Designing a nanobody against polyribonucleotide nucleotidyltransferase

The surface this nanobody covers lies where a helix of the target meets neighbouring strands and loops. It mixes methionines and aromatic rings with acidic residues on the helix and arginines on a strand.

Target sequence: MKLKTESIMNIVKTHGKVVLKMDRASGFFQLTITRVKTGYAVGEHPGGRIRRMTESDAYAMIDEMSMFIEKWG

Starting nanobody: QVKLQESGGGLVQPGESLTLSCAVSVRGIRIKVMGWYRQAPGKQREMVASIGRSGFTLYLDSVKGRFTVSRDNTKNTVKLQMNSLKPEDTAIYYCNAGTLDDDGKYWYWGQGTQVTVSS

A model of the two together, with the target as the first chain:
């Protein structure tokens, strides 16, 4: 839903960070979205990979990955 | 109407490579994510790799660095390049696609293609 994406992005814009609990059916993992000077950083936990993206790419990623998002905060 | 057809499975030896391909036929439906799941005998189905329309990818930890998922928006296909194959990769591999609309989440699945890695 677009409202879920808007809620998640609003948290990261206002608090600088949001943690997403991701359900991939074979287990859970986390994505953390953090506001940075040049846009947004997305980190995987575990695994530790960090990816940088623009605001529009972050919206797109959250929208597409919403199939896996269990909860956020 | 979403139809998915896998190809590229087979029998290989450890260390070899395979490329799985999935032709996605869709009309009037926006696909949010495509990817690959696998199921071995006696195990639960697990996500191997997923790729969003924007190119964002997710991988099962045990295949990171060995498998690469990609999509070709011109041909409407999704592929899984599987390198350095191990016996534990033996499974039926399913292509899938996910949609999300006001009515909820919908997952569409292919028939599956067998990948067997044995000495």
């Amino acid at each position: 839903m677009k409202l879920k994406t808007e809620s998640i992005m609003n948290i990261v814009k206002t608090h600088g960070k949001v943690v997403l609990k991701m359900d991939r059916a074979s287990g859970f993992f986390q994505l953390t979205i953090t506001r940075v000077k040049t846009g947004y950083a997305v980190g995987e936990h575990p695994g530790g990979r960090i990816r940088r993206m623009t605001e529009s790419d972050a919206y797109a990623m959250i929208d597409e990955m919403s199939m896996f998002i269990e909860k956020w905060g | 109407q979403v139809k998915l057809q896998e190809s590229g499975g087979g029998l290989v030896q450890p260390g070899e490579s395979l490329t799985l391909s999935c032709a996605v036929s869709v009309r009037g439906i926006r696909i949010k994510v495509m990817g690959w799941y696998r199921q071995a005998p006696g195990k639960q189905r697990e996500m191997v790799a997923s790729i969003g329309r924007s190119g964002f990818t997710l991988y099962l930890d045990s295949v990171k660095g060995r498998f690469t998922v990609s999509r070709d928006n011109t041909k409407n296909t999704v592929k899984l390049q599987m390198n350095s194959l191990k016996p534990e990769d033996t499974a039926i591999y399913y292509c899938n696609a996910g949609t999300l609309d006001d009515d909820g989440k919908y997952w569409y699945w292919g028939q599956g293609t067998q990948v067997t890695v044995s000495s």

All structures and outcomes here are model predictions, not experimental measurements. Residues are numbered sequentially along each chain, not by an antibody scheme. Each variant is made from the best design so far and compared with it, and the residues changed are always the binder's.

The first variant changes Tyr59 to Phe and Gly98 to Ser. Tyr59, in CDR2, makes a backbone hydrogen bond to target Arg24, while Gly98, in CDR3, grazes target Met67. Does this pair improve binding?

Prediction: No, it makes binding far worse. Phe59 keeps the backbone bond and Ser98 rests against Met67, but binder Trp107 loses target Phe68. That loss may matter, though neither change can be blamed alone.

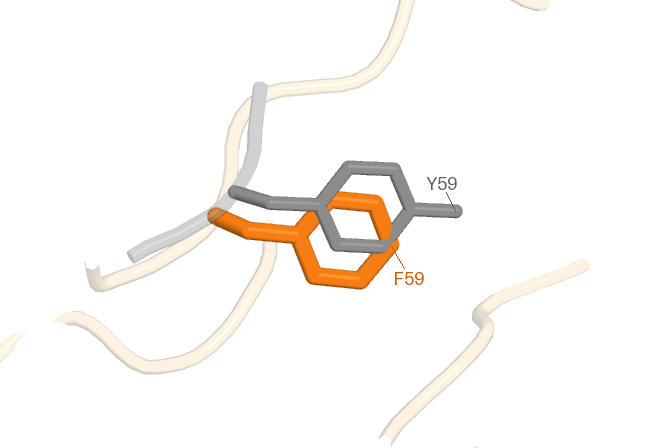
Tyr59 to Phe, with no target residue near enough to draw; close-ups show old side chains in gray, new ones in orange and target residues in blue. Only one of the repeated predictions is pictured each time, with dashes for its possible hydrogen bonds; a bond that most other predictions lack is treated as absent in the text.

Arg53 in CDR2 bonds through its backbone to target Glu64, and Leu100 in CDR3 lies against target Met1. Could changing Arg53 to Trp and Leu100 to Gln weaken the interaction?

Prediction: Unlikely; it should strengthen it, and both changes are kept. Trp53 only brushes Glu64, while Gln100 hydrogen-bonds to target Ser66. Binder Arg30 gains a salt bridge with target Asp63, although binder Lys105 loses its bond to target Met67. The new polar contacts plausibly help, but the credit cannot be divided.

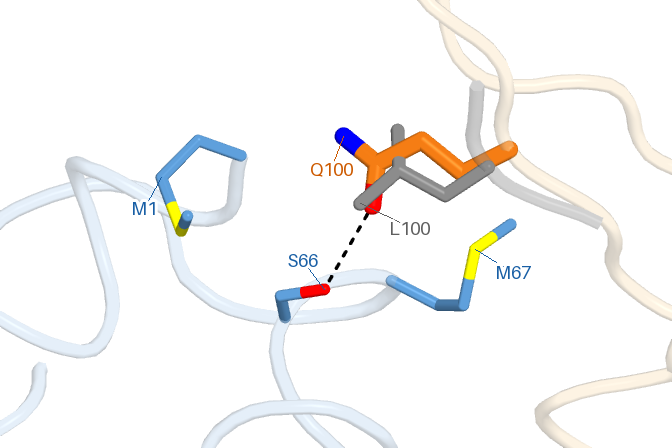
Leu100 to Gln, with target Met1, Ser66 and Met67.

In CDR1, Arg30 and Lys32 both form salt bridges with target Asp63. In CDR2, Phe56 sits among target Leu31, Val42, Arg51, Met53, Met61 and Met65. What is the impact of Arg30 to Ser, Lys32 to Gly and Phe56 to Tyr?

Prediction: Binding strength falls sharply, and no reliable complex emerges. Removing two positive charges could explain this, as could pushing a hydroxyl into a largely nonpolar pocket.

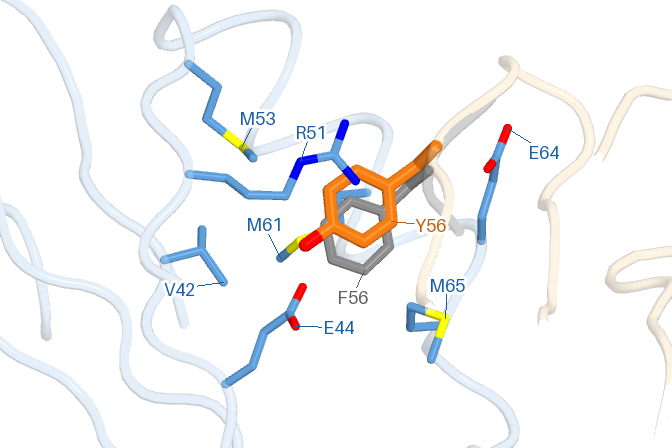
Phe56 to Tyr, with target Val42, Arg51, Met53, Met61 and Met65.

Would changing only Phe56 to Leu, in that same pocket, compromise the binder's hold?

Prediction: Yes, severely. The model cannot place the binder with confidence. Leucine is hydrophobic too, so the pocket probably needs the size and flat shape of the ring.

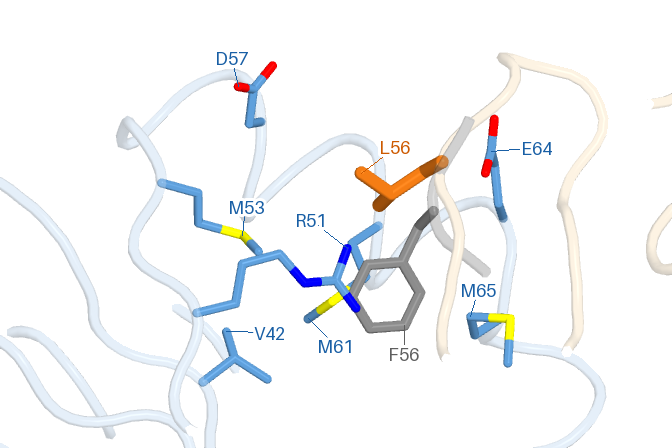
Phe56 to Leu, with target Val42, Met53, Met61 and Met65.

Lys105 in CDR3 lies on target Met67 and bonds to the backbone of target Ser66, near the like charge of target Lys4. Does the binder bind better with Lys105 to Ser and the pocket residue Phe56 to Ile?

Prediction: No, far worse, with no dependable binding arrangement. Isoleucine likely shares leucine's poor fit, and shortening Lys105 may add to the cost.

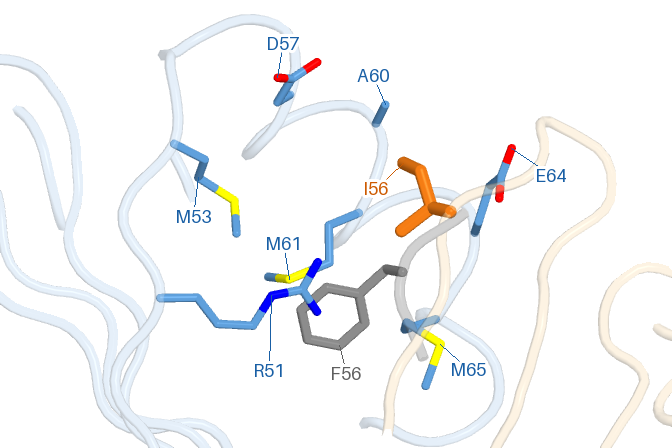
Phe56 to Ile, with target Arg51, Met53, Met61 and Met65.

Three small CDR2 residues face the target's helix: Ser50 touches Phe68, Gly52 skims Glu64 and Met65, and Ser54 bonds to Glu64 through both backbone and side chain. Do Ser50 to Ala, Gly52 to Glu and Ser54 to Thr improve binding?

Prediction: No, they make it much worse, and the binder's position becomes uncertain. One possible cause is Glu52, which brings bulk and negative charge close to the target's acidic Glu64.

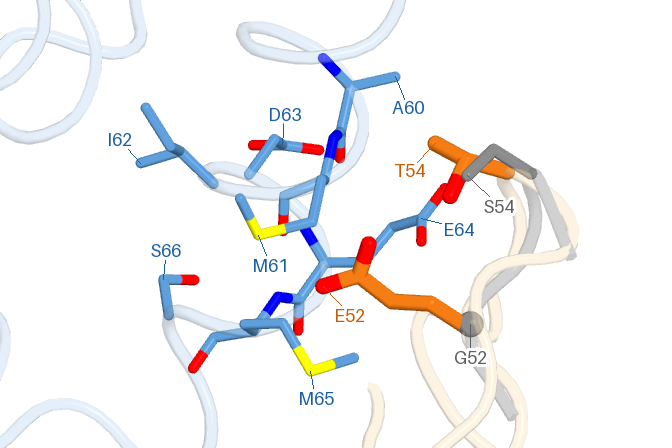
Ser54 to Thr and Gly52 to Glu, laid onto the earlier design's pose, with target Met61, Glu64 and Met65.

Leu58 in CDR2 nestles against target Phe29, Met65 and Phe68. Could Leu58 to Asn weaken the interaction?

Prediction: Yes, greatly; no convincing complex forms. Asparagine is similar in size but polar, which suggests that this patch needs a hydrocarbon side chain.

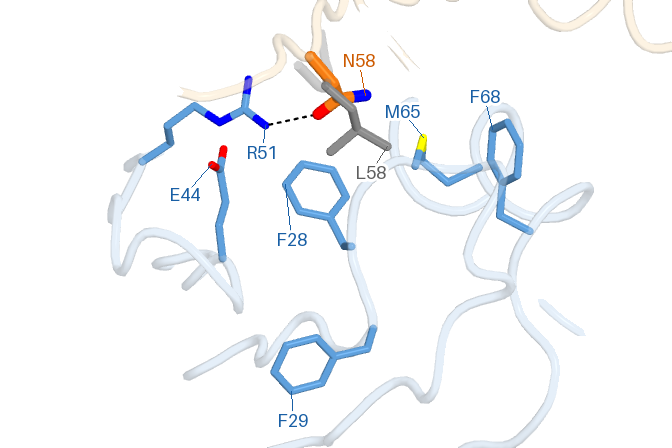
Leu58 to Asn, with target Phe29, Met65 and Phe68.

What does Phe56 to Ala, at the position enclosed by target Leu31, Val42 and the methionines, do to binding strength?

Prediction: It drops steeply, and the model finds no trustworthy placement. A lone methyl group presumably leaves most of the pocket empty.

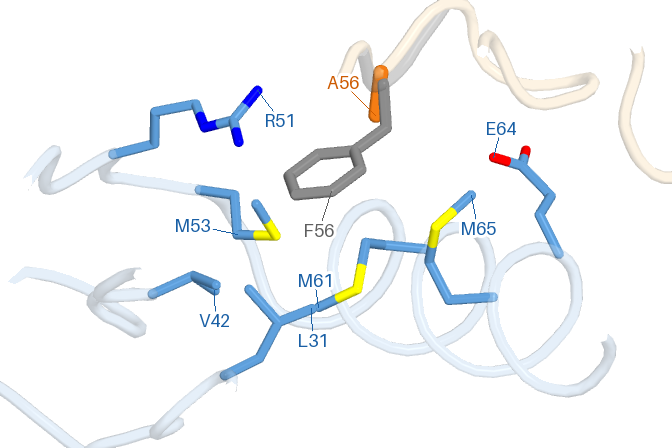
Phe56 to Ala, laid onto the earlier design's pose, with target Leu31, Val42, Met53, Met61 and Met65.

Val33 in CDR1 and Trp107 in CDR3 both press on target Met67 and Phe68, while Thr99 hardly reaches Met67. Would Val33 to Leu, Thr99 to Ser and Trp107 to Tyr compromise the hold?

Prediction: Yes, by a wide margin. Leu33 trades Met67 for target Met65, and Tyr107 bonds to the Met67 backbone but leaves Phe68. Binder Arg30 also loses its salt bridge. The new hydrogen bond apparently cannot repay the disturbed packing.

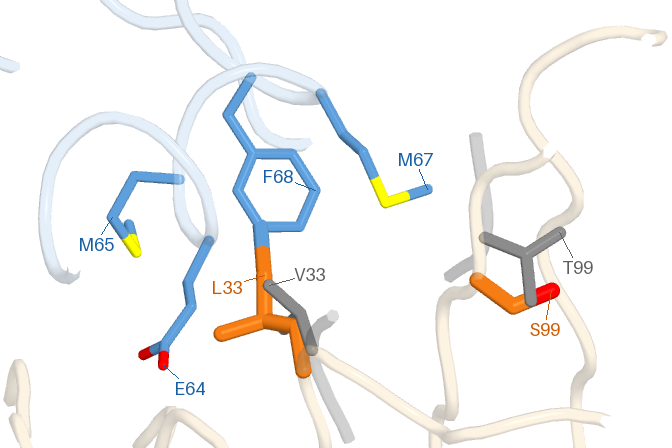
Val33 to Leu and Thr99 to Ser, with target Met65, Met67 and Phe68.

Thr57 in CDR2 makes a backbone hydrogen bond to target Arg51. Does the binder bind better with Thr57 to Asp?

Prediction: Yes, better, and the change is carried forward. Asp57 forms backbone hydrogen bonds and salt bridges with both Arg49 and Arg51 of the target. As the only change, it earns the credit, most likely by matching a negative charge to two positive ones.

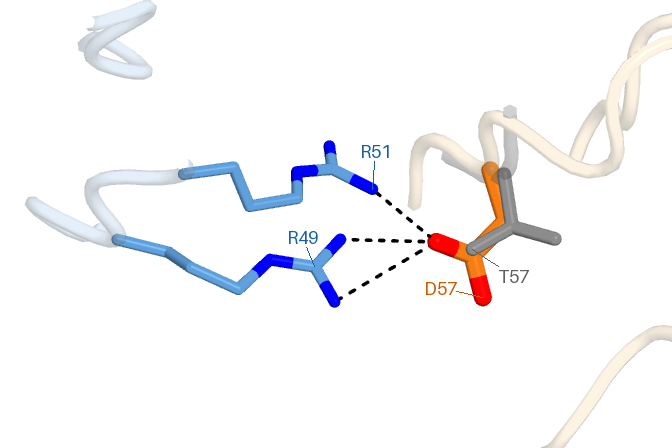
Thr57 to Asp, with target Arg49 and Arg51.

Target Arg51 also borders the pocket holding Phe56, and Asp101 in CDR3 makes glancing contact with target Lys2. Do Phe56 to Asp and Asp101 to Phe improve binding?

Prediction: No, binding is far worse, with no well-defined complex. Burying a short, charged group among methionines is the likelier problem, even with an arginine nearby.

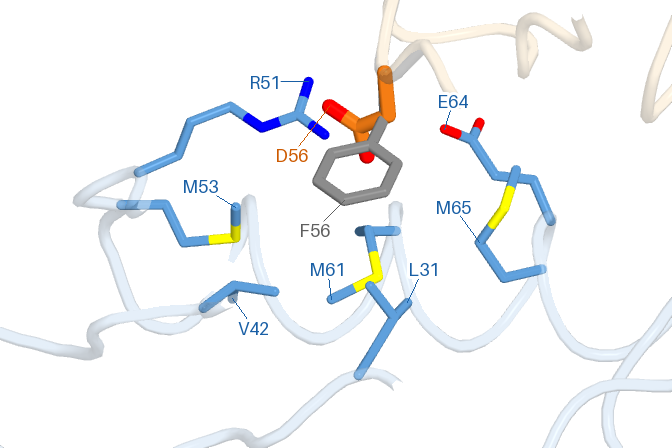
Phe56 to Asp, laid onto the earlier design's pose, with target Leu31, Val42, Arg51, Met61 and Met65.

Leu58 now contacts target Phe29, Glu44 and Met65, while Asp102 in CDR3 just reaches target Lys2. Could Leu58 to Ala and Asp102 to Gln weaken the interaction?

Prediction: Yes, substantially, and the binder can no longer be placed reliably. Taken with the asparagine variant, this suggests that position 58 needs bulk as well as hydrophobicity, though Gln102 may contribute.

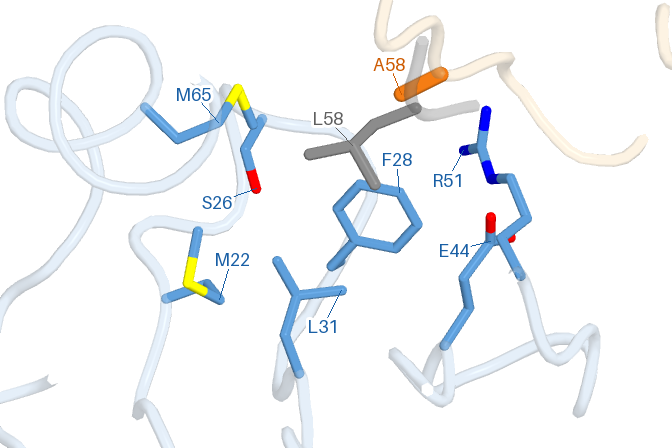
Leu58 to Ala, with target Leu31, Glu44 and Met65.

With Asp57 now beside it, Phe56 still touches the same pocket residues. What is the impact of Phe56 to Leu in this setting?

Prediction: Binding strength again decreases sharply, without a credible complex. The neighbouring salt bridges do not seem to make up for the missing ring.

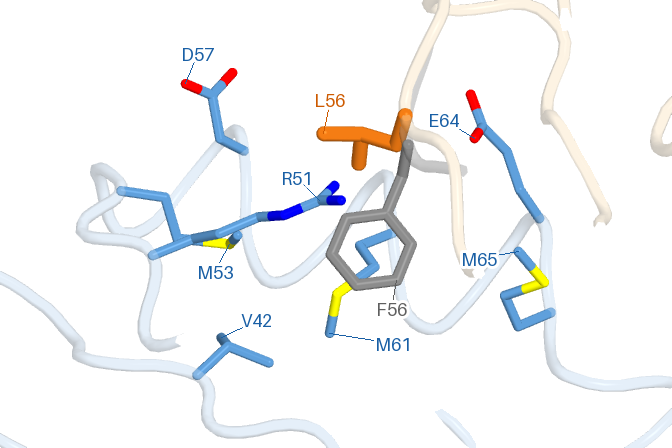
Phe56 to Leu, with target Val42, Arg51, Met53, Met61 and Met65.

Gln100 touches target Lys2 and bonds to target Ser66. Lys105 also bonds to Ser66 and lies on target Met67, near target Lys4. Would Gln100 to Glu and Lys105 to Glu compromise the hold?

Prediction: Unlikely; the hold stays about the same, and the pair is not kept. Glu105 escapes the repulsion from Lys4 and still contacts Ser66 and Met67, but Glu100 sits near the like charge of target Asp63. The effects may cancel.

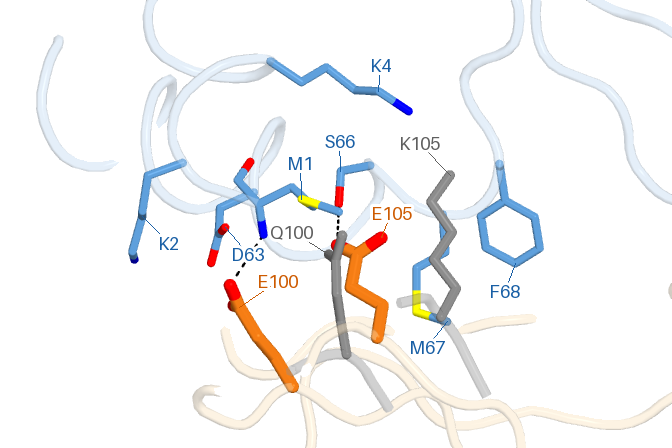
Lys105 to Glu and Gln100 to Glu, with target Lys2, Lys4, Asp63, Ser66 and Met67.

Thr99 in CDR3 has only a faint contact with target Met67. Does the binder bind better with Thr99 to Leu?

Prediction: No, about the same, so threonine stays. Leu99 is just as marginal a neighbour of Met67, and its extra bulk probably finds little to pack against.

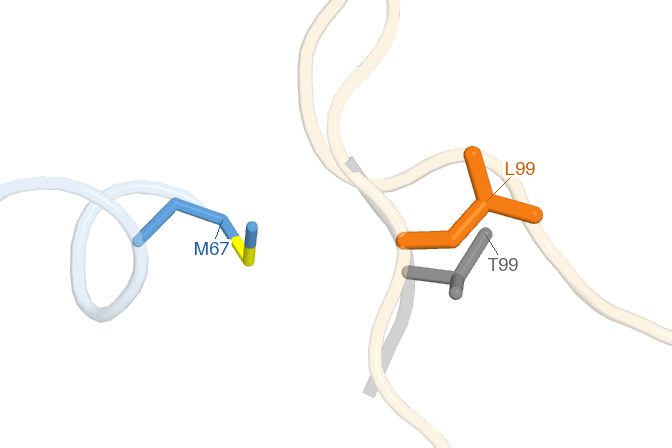
Thr99 to Leu, with target Met67.

Gly28 and Ile31 in CDR1 have no steady contact with the target, and Tyr59 now only skirts target Arg24, Phe29 and Arg49. Do Gly28 to Asp, Ile31 to Phe and Tyr59 to Met improve binding?

Prediction: Yes, and all three are kept. Asp28 and Phe31 make no lasting contact either, and Met59 lightly touches target Arg24, Glu44 and Arg49. Binder Leu58 regains target Phe68, but the contacts do not clearly explain the gain.

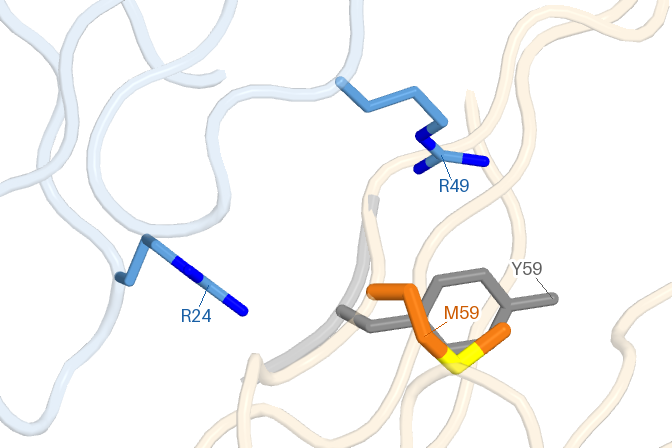
Tyr59 to Met, with target Arg24 and Arg49.

Could Phe56 to Ser, in the pocket between the target's strands and helix, weaken the interaction?

Prediction: Yes, greatly. A complex is still modelled, but of the ring's former partners Ser56 retains only target Met61. Serine appears too small and polar to fill the space.

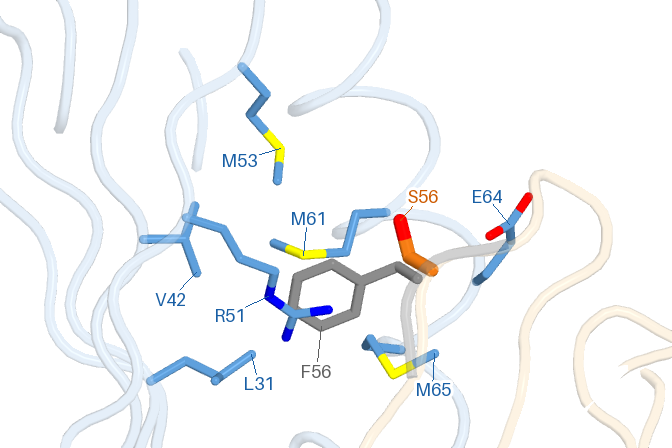
Phe56 to Ser, with target Leu31, Val42, Met53, Met61 and Met65.

Val33 lies against target Glu64, Met67 and Phe68, and Ser50 also touches Phe68. How do Val33 to Asn and Ser50 to Met affect binding strength?

Prediction: It decreases. Asn33 bonds to the Glu64 backbone and Met50 adds target Met65, yet both Asn33 and binder Lys32 are out of contact with Met67. Losing that packing may outweigh the additions.

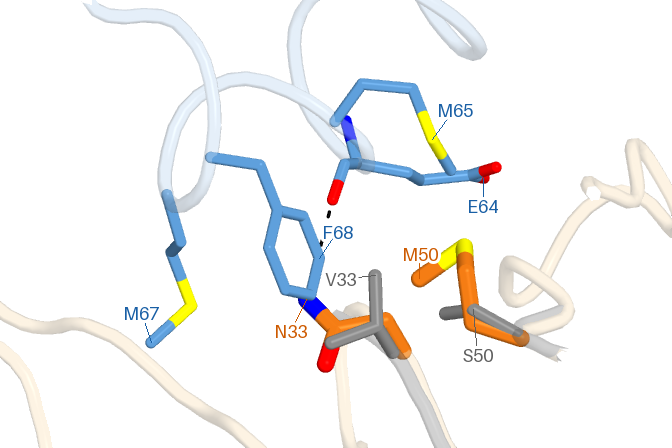
Val33 to Asn and Ser50 to Met, with target Glu64, Met65, Met67 and Phe68.

Gly52 sits just off target Glu64 and Met65, while Ser54 hydrogen-bonds to Glu64. Would Gly52 to Leu and Ser54 to Leu compromise the hold?

Prediction: Yes, markedly. Both leucines contact target Met61 and Glu64, but the serine's side-chain bond is gone and binder Leu58 leaves target Phe29. The added bulk probably shifts the loop, so new contacts need not mean a better fit.

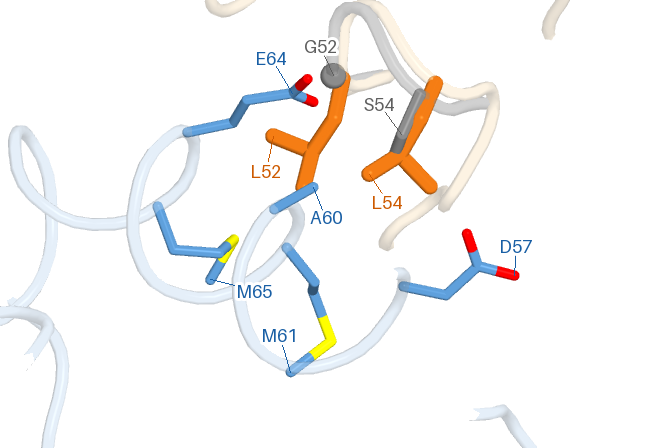
Ser54 to Leu and Gly52 to Leu, with target Ala60, Met61, Glu64 and Met65.

The best design overall carries Gly28 to Asp, Ile31 to Phe, Arg53 to Trp, Thr57 to Asp, Tyr59 to Met and Leu100 to Gln. It is predicted to bind far better than the starting nanobody, with a confidently modelled interface.

Final sequence: QVKLQESGGGLVQPGESLTLSCAVSVRDIRFKVMGWYRQAPGKQREMVASIGWSGFDLMLDSVKGRFTVSRDNTKNTVKLQMNSLKPEDTAIYYCNAGTQDDDGKYWYWGQGTQVTVSS

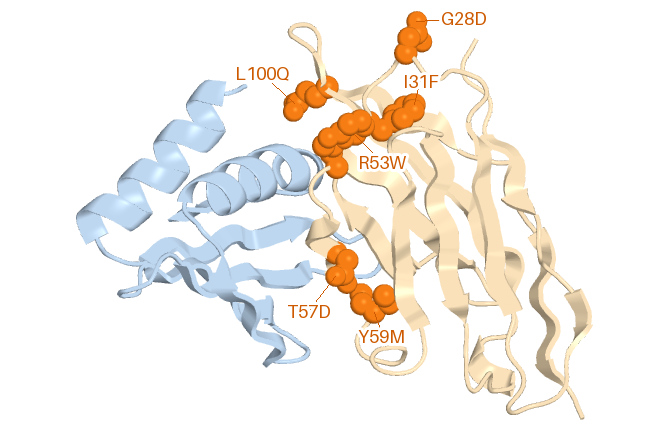
The whole final complex, with the target in pale blue, the binder in pale orange and side chains that differ from the start as orange spheres.

The predictions favor a binder built around CDR2. Position 56 wants phenylalanine, filling the pocket of target Leu31, Val42, Met53, Met61 and Met65. Position 57 benefits from aspartate facing target Arg49 and Arg51, and position 58 wants a bulky nonpolar residue such as leucine against target Phe29, Met65 and Phe68.

On less direct evidence, from combined changes, they favor Val33 and Trp107 over target Met67 and Phe68, Lys32 opposite target Asp63, and a small Gly52 and hydrogen-bonding Ser54 beside target Glu64. Binder positions 99, 100 and 105 appear more forgiving. The things to avoid are shrinking or adding polarity at positions 56 and 58, crowding the target's helix, and trading established hydrophobic packing for a hydrogen bond.